# Designing a minibinder against a BLOC-1 subunit

The target is a biogenesis of lysosome-related organelles complex 1 (BLOC-1) subunit from Anaeramoeba flamelloides.

Target sequence: MEQKIETLQESEKINKTNEQTKKKEIIEQKIEIKEKENEKKQEQEQEMENEEKNEKETQQLNEQIENLSSCFQDLFHIPLVGIENKLFEISNEQAELLKQLPKKQEARIRFNKMKELDQAFEKIPEYTQKIQKLKKEMNFITSKVNSLLSSTKKQAEKVSKK

Starting binder: MSEKEKRRKFAEQLLKQIEELPEQYPILKKLEKISELYIKIAKSLLKMSSGDSKEKLKELLEQAKEGKEIVEEFIERVEKQKDESEELYEIYSS

In silico complex, binder last:
Amino acid sequence: MEQKIETLQESEKINKTNEQTKKKEIIEQKIEIKEKENEKKQEQEQEMENEEKNEKETQQLNEQIENLSSCFQDLFHIPLVGIENKLFEISNEQAELLKQLPKKQEARIRFNKMKELDQAFEKIPEYTQKIQKLKKEMNFITSKVNSLLSSTKKQAEKVSKK
Amino acid sequence: MSEKEKRRKFAEQLLKQIEELPEQYPILKKLEKISELYIKIAKSLLKMSSGDSKEKLKELLEQAKEGKEIVEEFIERVEKQKDESEELYEIYSS
């Protein structure tokens, strides 16, 4: 009779332990699921921050490319217009002087060649307009170049500091 | 005014043109070097770029190549004008 009572008490003790173990397992699974959800949320937030950082760096690069293009235009426009004006003045001076010297067919033929050059020079404002039209788009590019240069410097500095 | 005096004044103006035109070469040579520098910069940055930046750098590269071609054209036009002024000077200075 005493051995049956001890066996029943051991069986109830084992069943309570199994129920507590199952409850612990369920709680641990819920905790694991929440931890995985938090990790996934943190990974998504990290990706979003990285994308914002990359977008800022791309905008900065494009601004630098635009500055480079604007500098290129400013460096070229004034000197080329100045040289064009000089060539045009010379052509007009020769044309006027040749009118005052009303011989020889050779001088008149050369005057007509210079007129053809003057017509070609009328295209230079068209080249200037093409360059100015691209200037707006290229101002955007200049900023991106400087941003890429800055990002490359920052990445190189981070690597060398480690 | 005599024809002889008109020819002398024309020859003087032609000589002035022949002397002034070479002053443009140092300016054009600097612009050519700037174009070459921009081509090198754009090519180097293209190796490190992607997406929209790469397309805009290709546009910068093409702009710099066009600028170099325009400068080369102007060098040729200055040389041609100098040669024409020299030919006229030979005709009217004798």
């Amino acid at each position: 009779m005493e051995q049956k009572i001890e066996t029943l008490q051991e069986s109830e003790k084992i069943n309570k332990t199994n129920e507590q173990t199952k409850k612990k397992e369920i709680i641990e699974q819920k905790i694991e699921i929440k931890e995985k959800e938090n990790e996934k949320k943190q990974e998504q937030e990290q990706e979003m921050e990285n994308e914002e950082k990359n977008e800022k760096e791309t905008q900065q690069l494009n601004e630098q490319i635009e500055n480079l293009s604007s500098c290129f235009q400013d460096l070229f426009h004034i000197p080329l217009v100045g040289i064009e004006n000089k060539l045009f003045e010379i052509s007009n001076e020769q044309a006027e002087l040749l009118k005052q010297l009303p011989k020889k067919q050779e001088a008149r033929i050369r005057f007509n060649k210079m007129k053809e050059l003057d017509q070609a020079f009328e295209k230079i404002p068209e080249y200037t307009q093409k360059i100015q039209k691209l200037k707006k788009e290229m101002n955007f590019i200049t900023s991106k170049v400087n941003s890429l240069l800055s990002s490359t410097k920052k990445q190189a500095e981070k690597v060398s500091k480690k | 005014m005599s024809e002889k005096e008109k020819r002398r004044k024309f020859a003087e103006q032609l000589l002035k043109q022949i002397e002034e035109l070479p002053e443009q070469y140092p300016i054009l040579k600097k612009l050519e070097k700037i174009s070459e520098l921009y081509i090198k910069i754009a090519k180097s940055l293209l190796k490190m770029s992607s997406g929209d930046s790469k397309e805009k750098l290709k546009e910068l590269l093409e702009q710099a190549k066009e600028g170099k071609e325009i400068v080369e054209e102007f060098i040729e036009r200055v040389e041609k004008q100098k040669d024409e002024s020299e030919e006229l000077y030979e005709i009217y200075s004798s």

None of these binders has been made or tested, so every structure and outcome is a prediction.

## 1. Gly67Asp and Val78Ile

Both mutations fall in the binder's second helix, where Gly67 grazes target Phe72 and Phe76, and Val78 rests on target Leu87. Computed binding goes down sharply, and the mutant has no reliable pose. Burying aspartate's charge against two aromatic rings is probably costly, though the larger Ile78 may also contribute.

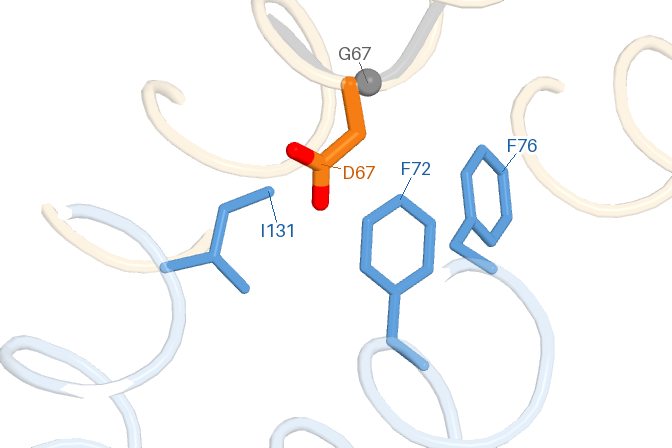
Gly67Asp overlaid on the starting pose near target Phe72, Phe76 and Ile131, with the old residue gray, the new one orange and the target's residues blue. Only one of the repeated predictions is pictured each time, with dashes for its possible hydrogen bonds; the text counts only contacts that most of the models share.

## 2. Ser49Tyr and Glu84Phe

Neither Ser49, in the binder's loop, nor Glu84, in helix 2, touches the target consistently. With both replaced, computed binding goes up. Tyr49 meets target Leu61, while Phe84 settles among target Gln94, Leu98, Ile109, Lys113, Met114 and Leu117. Either ring could help by covering nonpolar surface. This mutant becomes the best design so far.

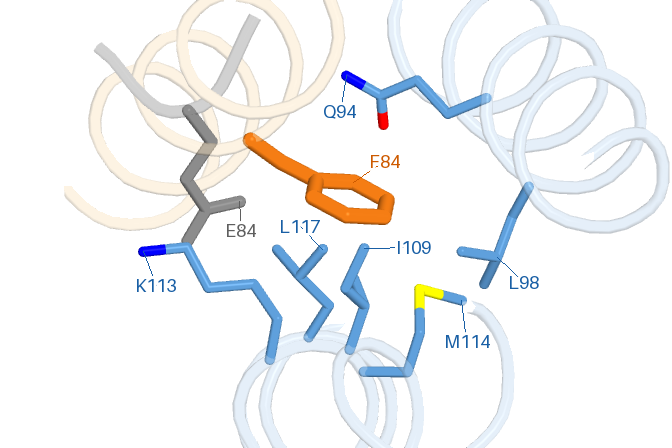
Glu84Phe with target Gln94, Leu98, Ile109, Lys113, Met114 and Leu117.

## 3. Phe74Met and Arg77Trp

In helix 2, Phe74 lies against target Leu80, Ile83 and Glu84, and Arg77 against target Leu87, Phe121 and Ile124. Computed binding holds about steady. Met74 trades Ile83 for Ile124, and Trp77 adds target Ala120. One nonpolar contact seems to substitute for another, and neither mutation is kept.

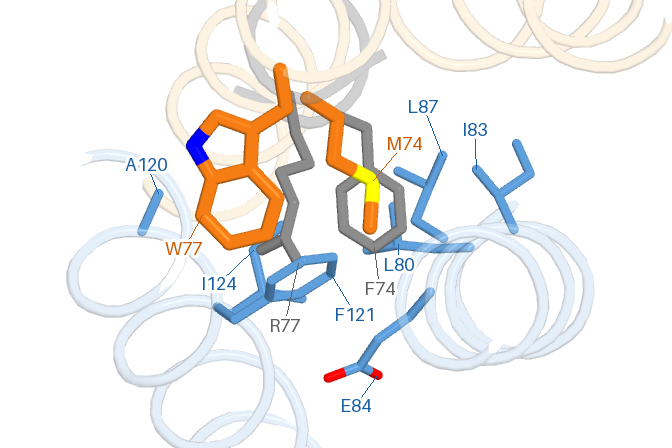
Phe74Met and Arg77Trp with target Leu80, Ile83, Glu84, Leu87, Ala120, Phe121 and Ile124.

## 4. Gln13Ile and Arg77Ile

Gln13, in helix 1, only brushes target Glu93 and Leu97, while Arg77 leans on target Leu87, Phe121 and Ile124. Again computed binding hardly moves. Ile13 remains peripheral, and Ile77 reaches the same residues as tryptophan did, suggesting that position 77 can do without its charge. Both mutations are dropped.

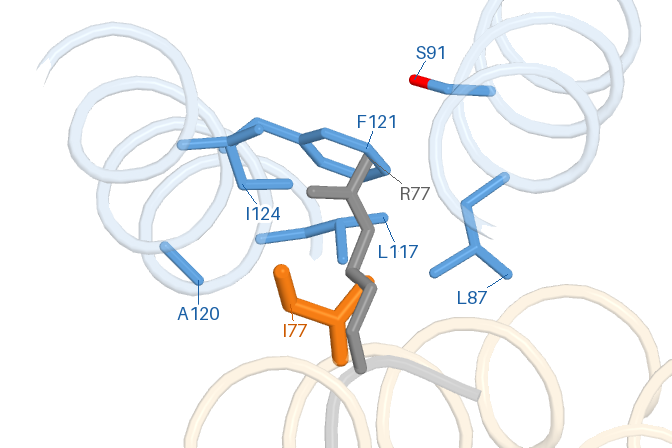
Arg77Ile near target Leu87, Ala120, Phe121 and Ile124.

## 5. Leu14Lys and Leu88Phe

Leu14 of helix 1 contacts target Leu97, and Leu88 of helix 2 skims target Gln94, Leu97, Leu98 and Leu101. The pair leaves computed binding essentially unchanged. Lys14 gives up Leu97 for a salt bridge with target Glu93, and Phe88 packs against Gln94, Leu97, Leu98 and Ile109. Binder Gln17 loses its hydrogen bond to Glu93, so gains and losses may cancel. Neither mutation is retained.

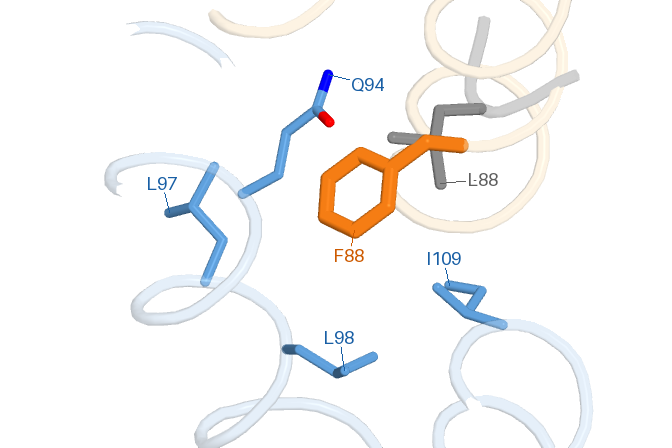
Leu88Phe with target Gln94, Leu97, Leu98 and Ile109, the old binder overlaid on the new pose.

## 6. Leu21Ile and Gln63Met

Leu21 of helix 1 touches target Ile90. Gln63 of helix 2 hydrogen-bonds to target Ser69 and touches Phe72. Computed binding stays level. Ile21 preserves its contact, while Met63 keeps Phe72 and exchanges the hydrogen bond for packing on target Leu134, apparently an even trade. The best design so far stands.

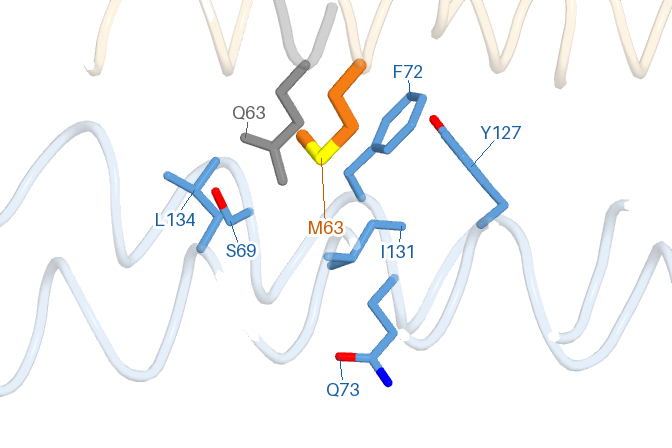
Gln63Met near target Ser69, Phe72 and Leu134.

## 7. Ser35Lys and Tyr92Lys

Ser35 of helix 1 sits at the edge of target Phe72 and Phe76. Tyr92, near the end of helix 2, hydrogen-bonds to the backbone of target Leu97 and covers Leu101. Computed binding goes down steeply, leaving no dependable pose. Both lysines would bring charge to nonpolar surfaces, and either could be responsible, so both are discarded.

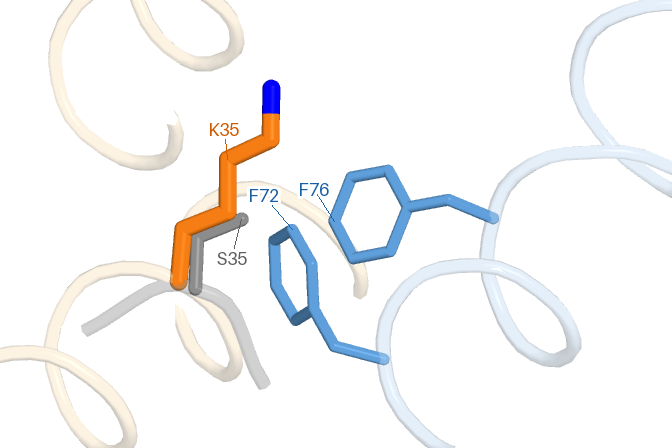
Ser35Lys overlaid on the earlier design's pose beside target Phe72 and Phe76.

## 8. Gln17Asp and Ser53Ala

Gln17 of helix 1 touches target Ile90 and hydrogen-bonds to Glu93. Ser53 of helix 2 touches target Leu61 and hydrogen-bonds to Asn62. Here computed binding goes down. The pose shifts, both hydrogen bonds disappear, and Asp17 lies near the similarly charged Glu93. Repulsion and lost bonding are both plausible causes, and the mutant is set aside.

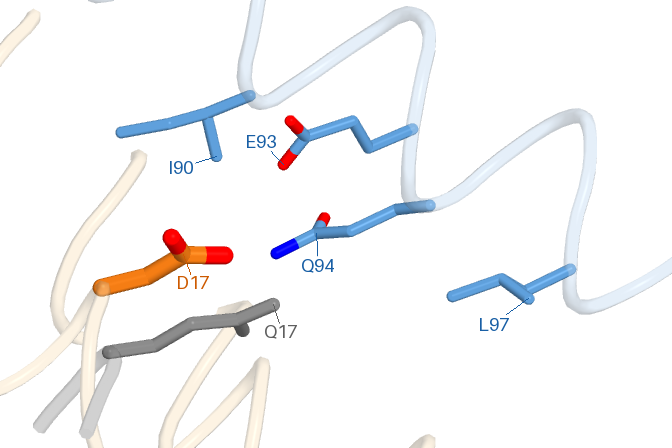
Gln17Asp with target Ile90, Glu93, Gln94 and Leu97.

## 9. Gln63Leu and Gly67Met

These positions lie a turn apart in helix 2, with Gln63 contacting target Ser69 and Phe72, and Gly67 scarcely reaching target Phe72 and Phe76. Computed binding goes up. Leu63 packs against target Leu134, Glu137, Met138 and Ile141, and Met67 covers both phenylalanines. Position 67 therefore has room for a side chain, which suggests that size was not aspartate's problem in mutant 1. The two mutations cannot be credited separately, and both join the best design so far.

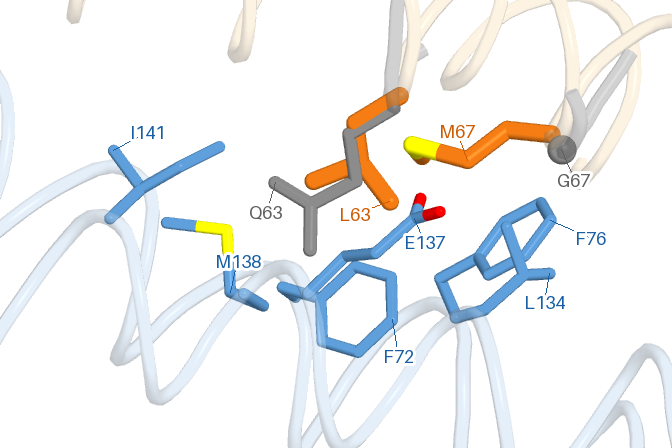
Gln63Leu and Gly67Met with target Phe72, Phe76, Leu134, Glu137, Met138 and Ile141, the old binder overlaid on the new pose.

## 10. Leu28Ala and Leu63Pro

Leu28 of helix 1 rests on target Ile83, and Leu63 on the patch around target Leu134 and Met138. The result is a large drop in computed binding. Ala28 hardly reaches Ile83, and Pro63 has no stable partner. Beyond the lost packing, proline lacks a backbone NH and may distort helix 2. Both leucines stay.

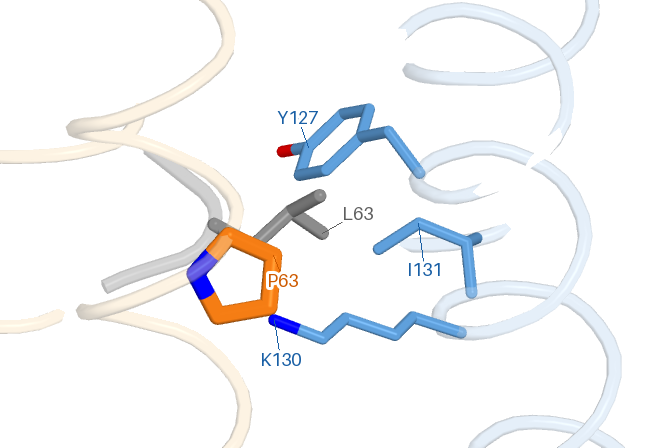
Leu63Pro near target Tyr127, Lys130 and Ile131, the old binder overlaid on the new pose.

## 11. Leu63Glu and Glu73Lys

Leu63, on the target's Leu134 patch, now changes together with Glu73 of helix 2, which touches target Tyr127 and forms a salt bridge with Lys130. Computed binding goes far down. Glu63 retains only Leu134, and Lys73 makes no lasting contact. A charge on a largely nonpolar patch and a broken salt bridge could each explain this, and neither mutation is kept.

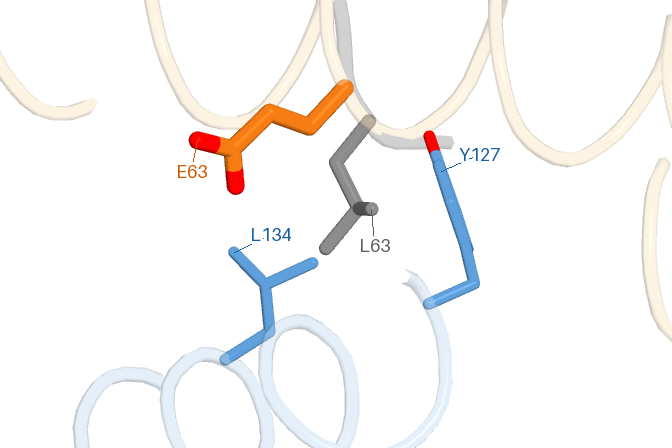
Leu63Glu with target Tyr127 and Leu134, the old binder overlaid on the new pose.

## 12. Ile27Val and Leu45Ser

In helix 1, Ile27 contacts target Ile83, and Leu45 just brushes target Gln64. With these smaller side chains, computed binding goes up. Val27 packs on target Pro79 instead, and Ser45 hydrogen-bonds to Gln64. A hydroxyl may suit that polar neighbor better than leucine does, although Val27 could share the credit. This is now the best design so far.

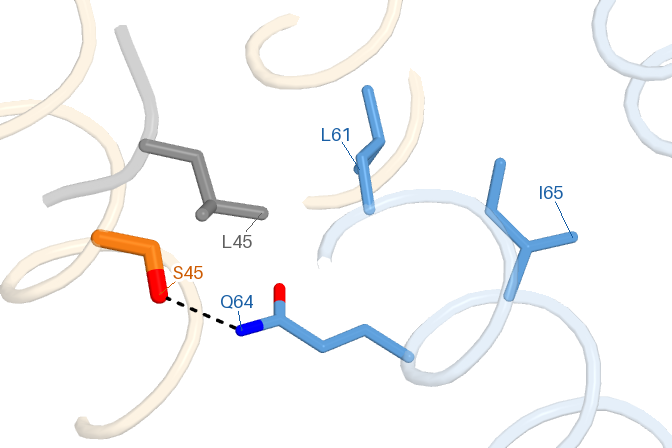
Leu45Ser with target Leu61, Gln64 and Ile65.

## 13. Phe10Leu and Gln81Asn

Phe10 of helix 1 covers target Leu97 and Gln100. Gln81 of helix 2 packs on target Leu87, Ile90, Ser91 and Met114 and hydrogen-bonds to Gln94. Shortening both sends computed binding sharply down. The pose shifts, Leu10 keeps only Leu97, and Asn81 hydrogen-bonds to Ser91 and Gln94 but loses the packing. Those bonds apparently cannot replace the lost surface, and both original residues remain.

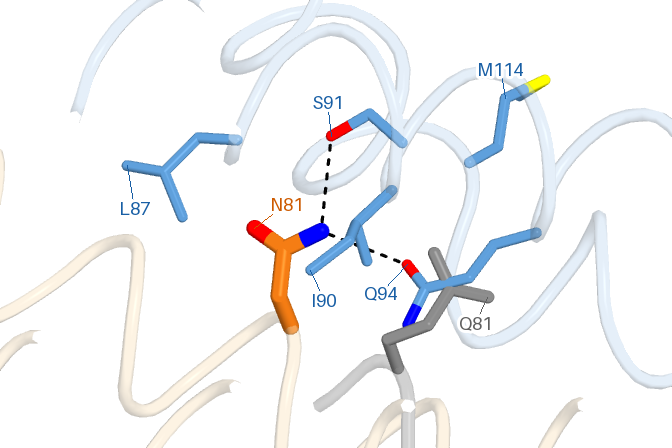
Gln81Asn with target Leu87, Ile90, Ser91, Gln94 and Met114.

## 14. Leu31Asp and Tyr38Phe

In helix 1, Leu31 lies on target Phe76 and Leu80. Tyr38 touches target Asn67, Leu68 and Cys71 and hydrogen-bonds to the Asn67 backbone. Computed binding goes down by a wide margin. In a shifted pose, Asp31 has no steady contact, while Phe38 packs on target Leu68, Cys71, Phe72 and Phe76 without the hydrogen bond. Charge at position 31 is the likelier cause, but the missing hydroxyl may matter too. Both mutations are rejected.

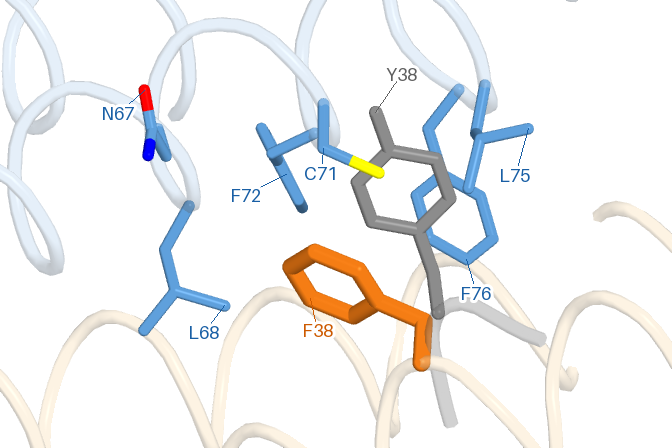
Tyr38Phe with target Asn67, Leu68, Cys71, Phe72, Leu75 and Phe76.

## 15. Ile41Thr and Glu76Asp

Ile41 of helix 1 grazes target Gln64, and Glu76 of helix 2 touches target Leu117. Computed binding is about the same. Thr41 loses contact and Asp76 hardly reaches Leu117, so these edge contacts probably contribute little. Neither mutation is adopted.

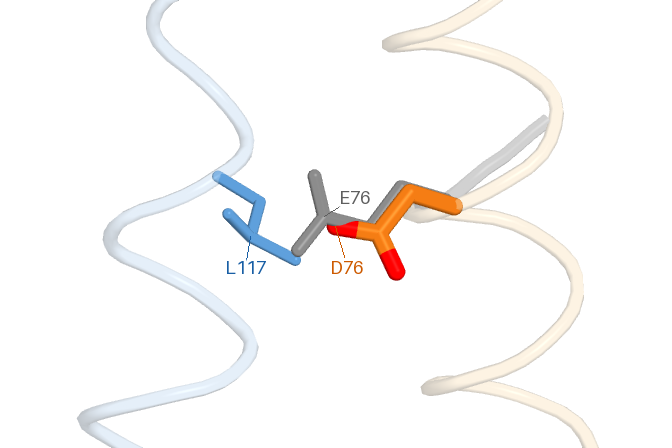
Glu76Asp beside target Leu117.

## The final design

Mutant 12 is the best overall, carrying Ile27Val, Leu45Ser, Ser49Tyr, Gln63Leu, Gly67Met and Glu84Phe. Its computed binding is far above that of the starting binder, and its interface is predicted with confidence.

Final binder: MSEKEKRRKFAEQLLKQIEELPEQYPVLKKLEKISELYIKIAKSSLKMYSGDSKEKLKELLELAKEMKEIVEEFIERVEKQKDFSEELYEIYSS

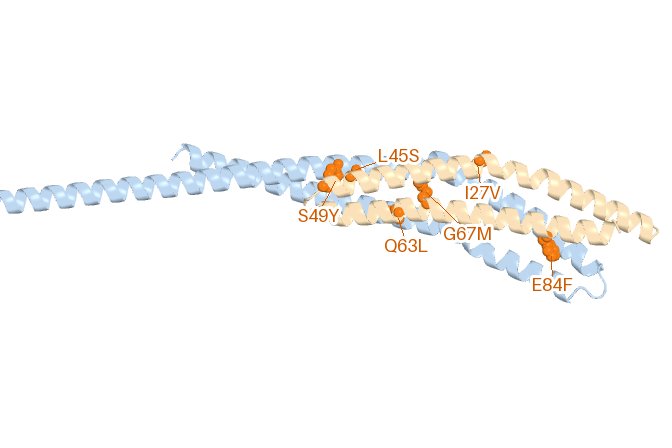
The final complex, with the target pale blue, the binder pale orange and the side chains that differ from the start as orange spheres.

## What this target wants

The predictions favor nonpolar side chains along the target's long helical surface. Binder Leu31 and Met67 cover target Phe76, Leu28 meets Ile83, Phe84 sits by Leu98 and Phe111, and Phe10 and Tyr92 cover Leu97. Binder Leu63 keeps target Leu134 in the final model, though its other neighbors become Tyr127, Lys130 and Ile131.

Polar groups are favored where they find partners: binder Gln17 with target Glu93 and Gln94, Tyr38 with the Asn67 backbone, Ser45 with Gln64, and Glu73 with a lysine, finally Lys123. Gln81 supplies both packing and a hydrogen bond. Positions 13, 41, 76 and 77 appear tolerant.

The predictions argue against charge at binder positions 31, 35, 63, 67 and 92, an acid at 17, a lysine at 73, proline within helix 2, and shorter side chains at 10, 28 and 81. Because every mutant carries two mutations, each of these preferences is an inference.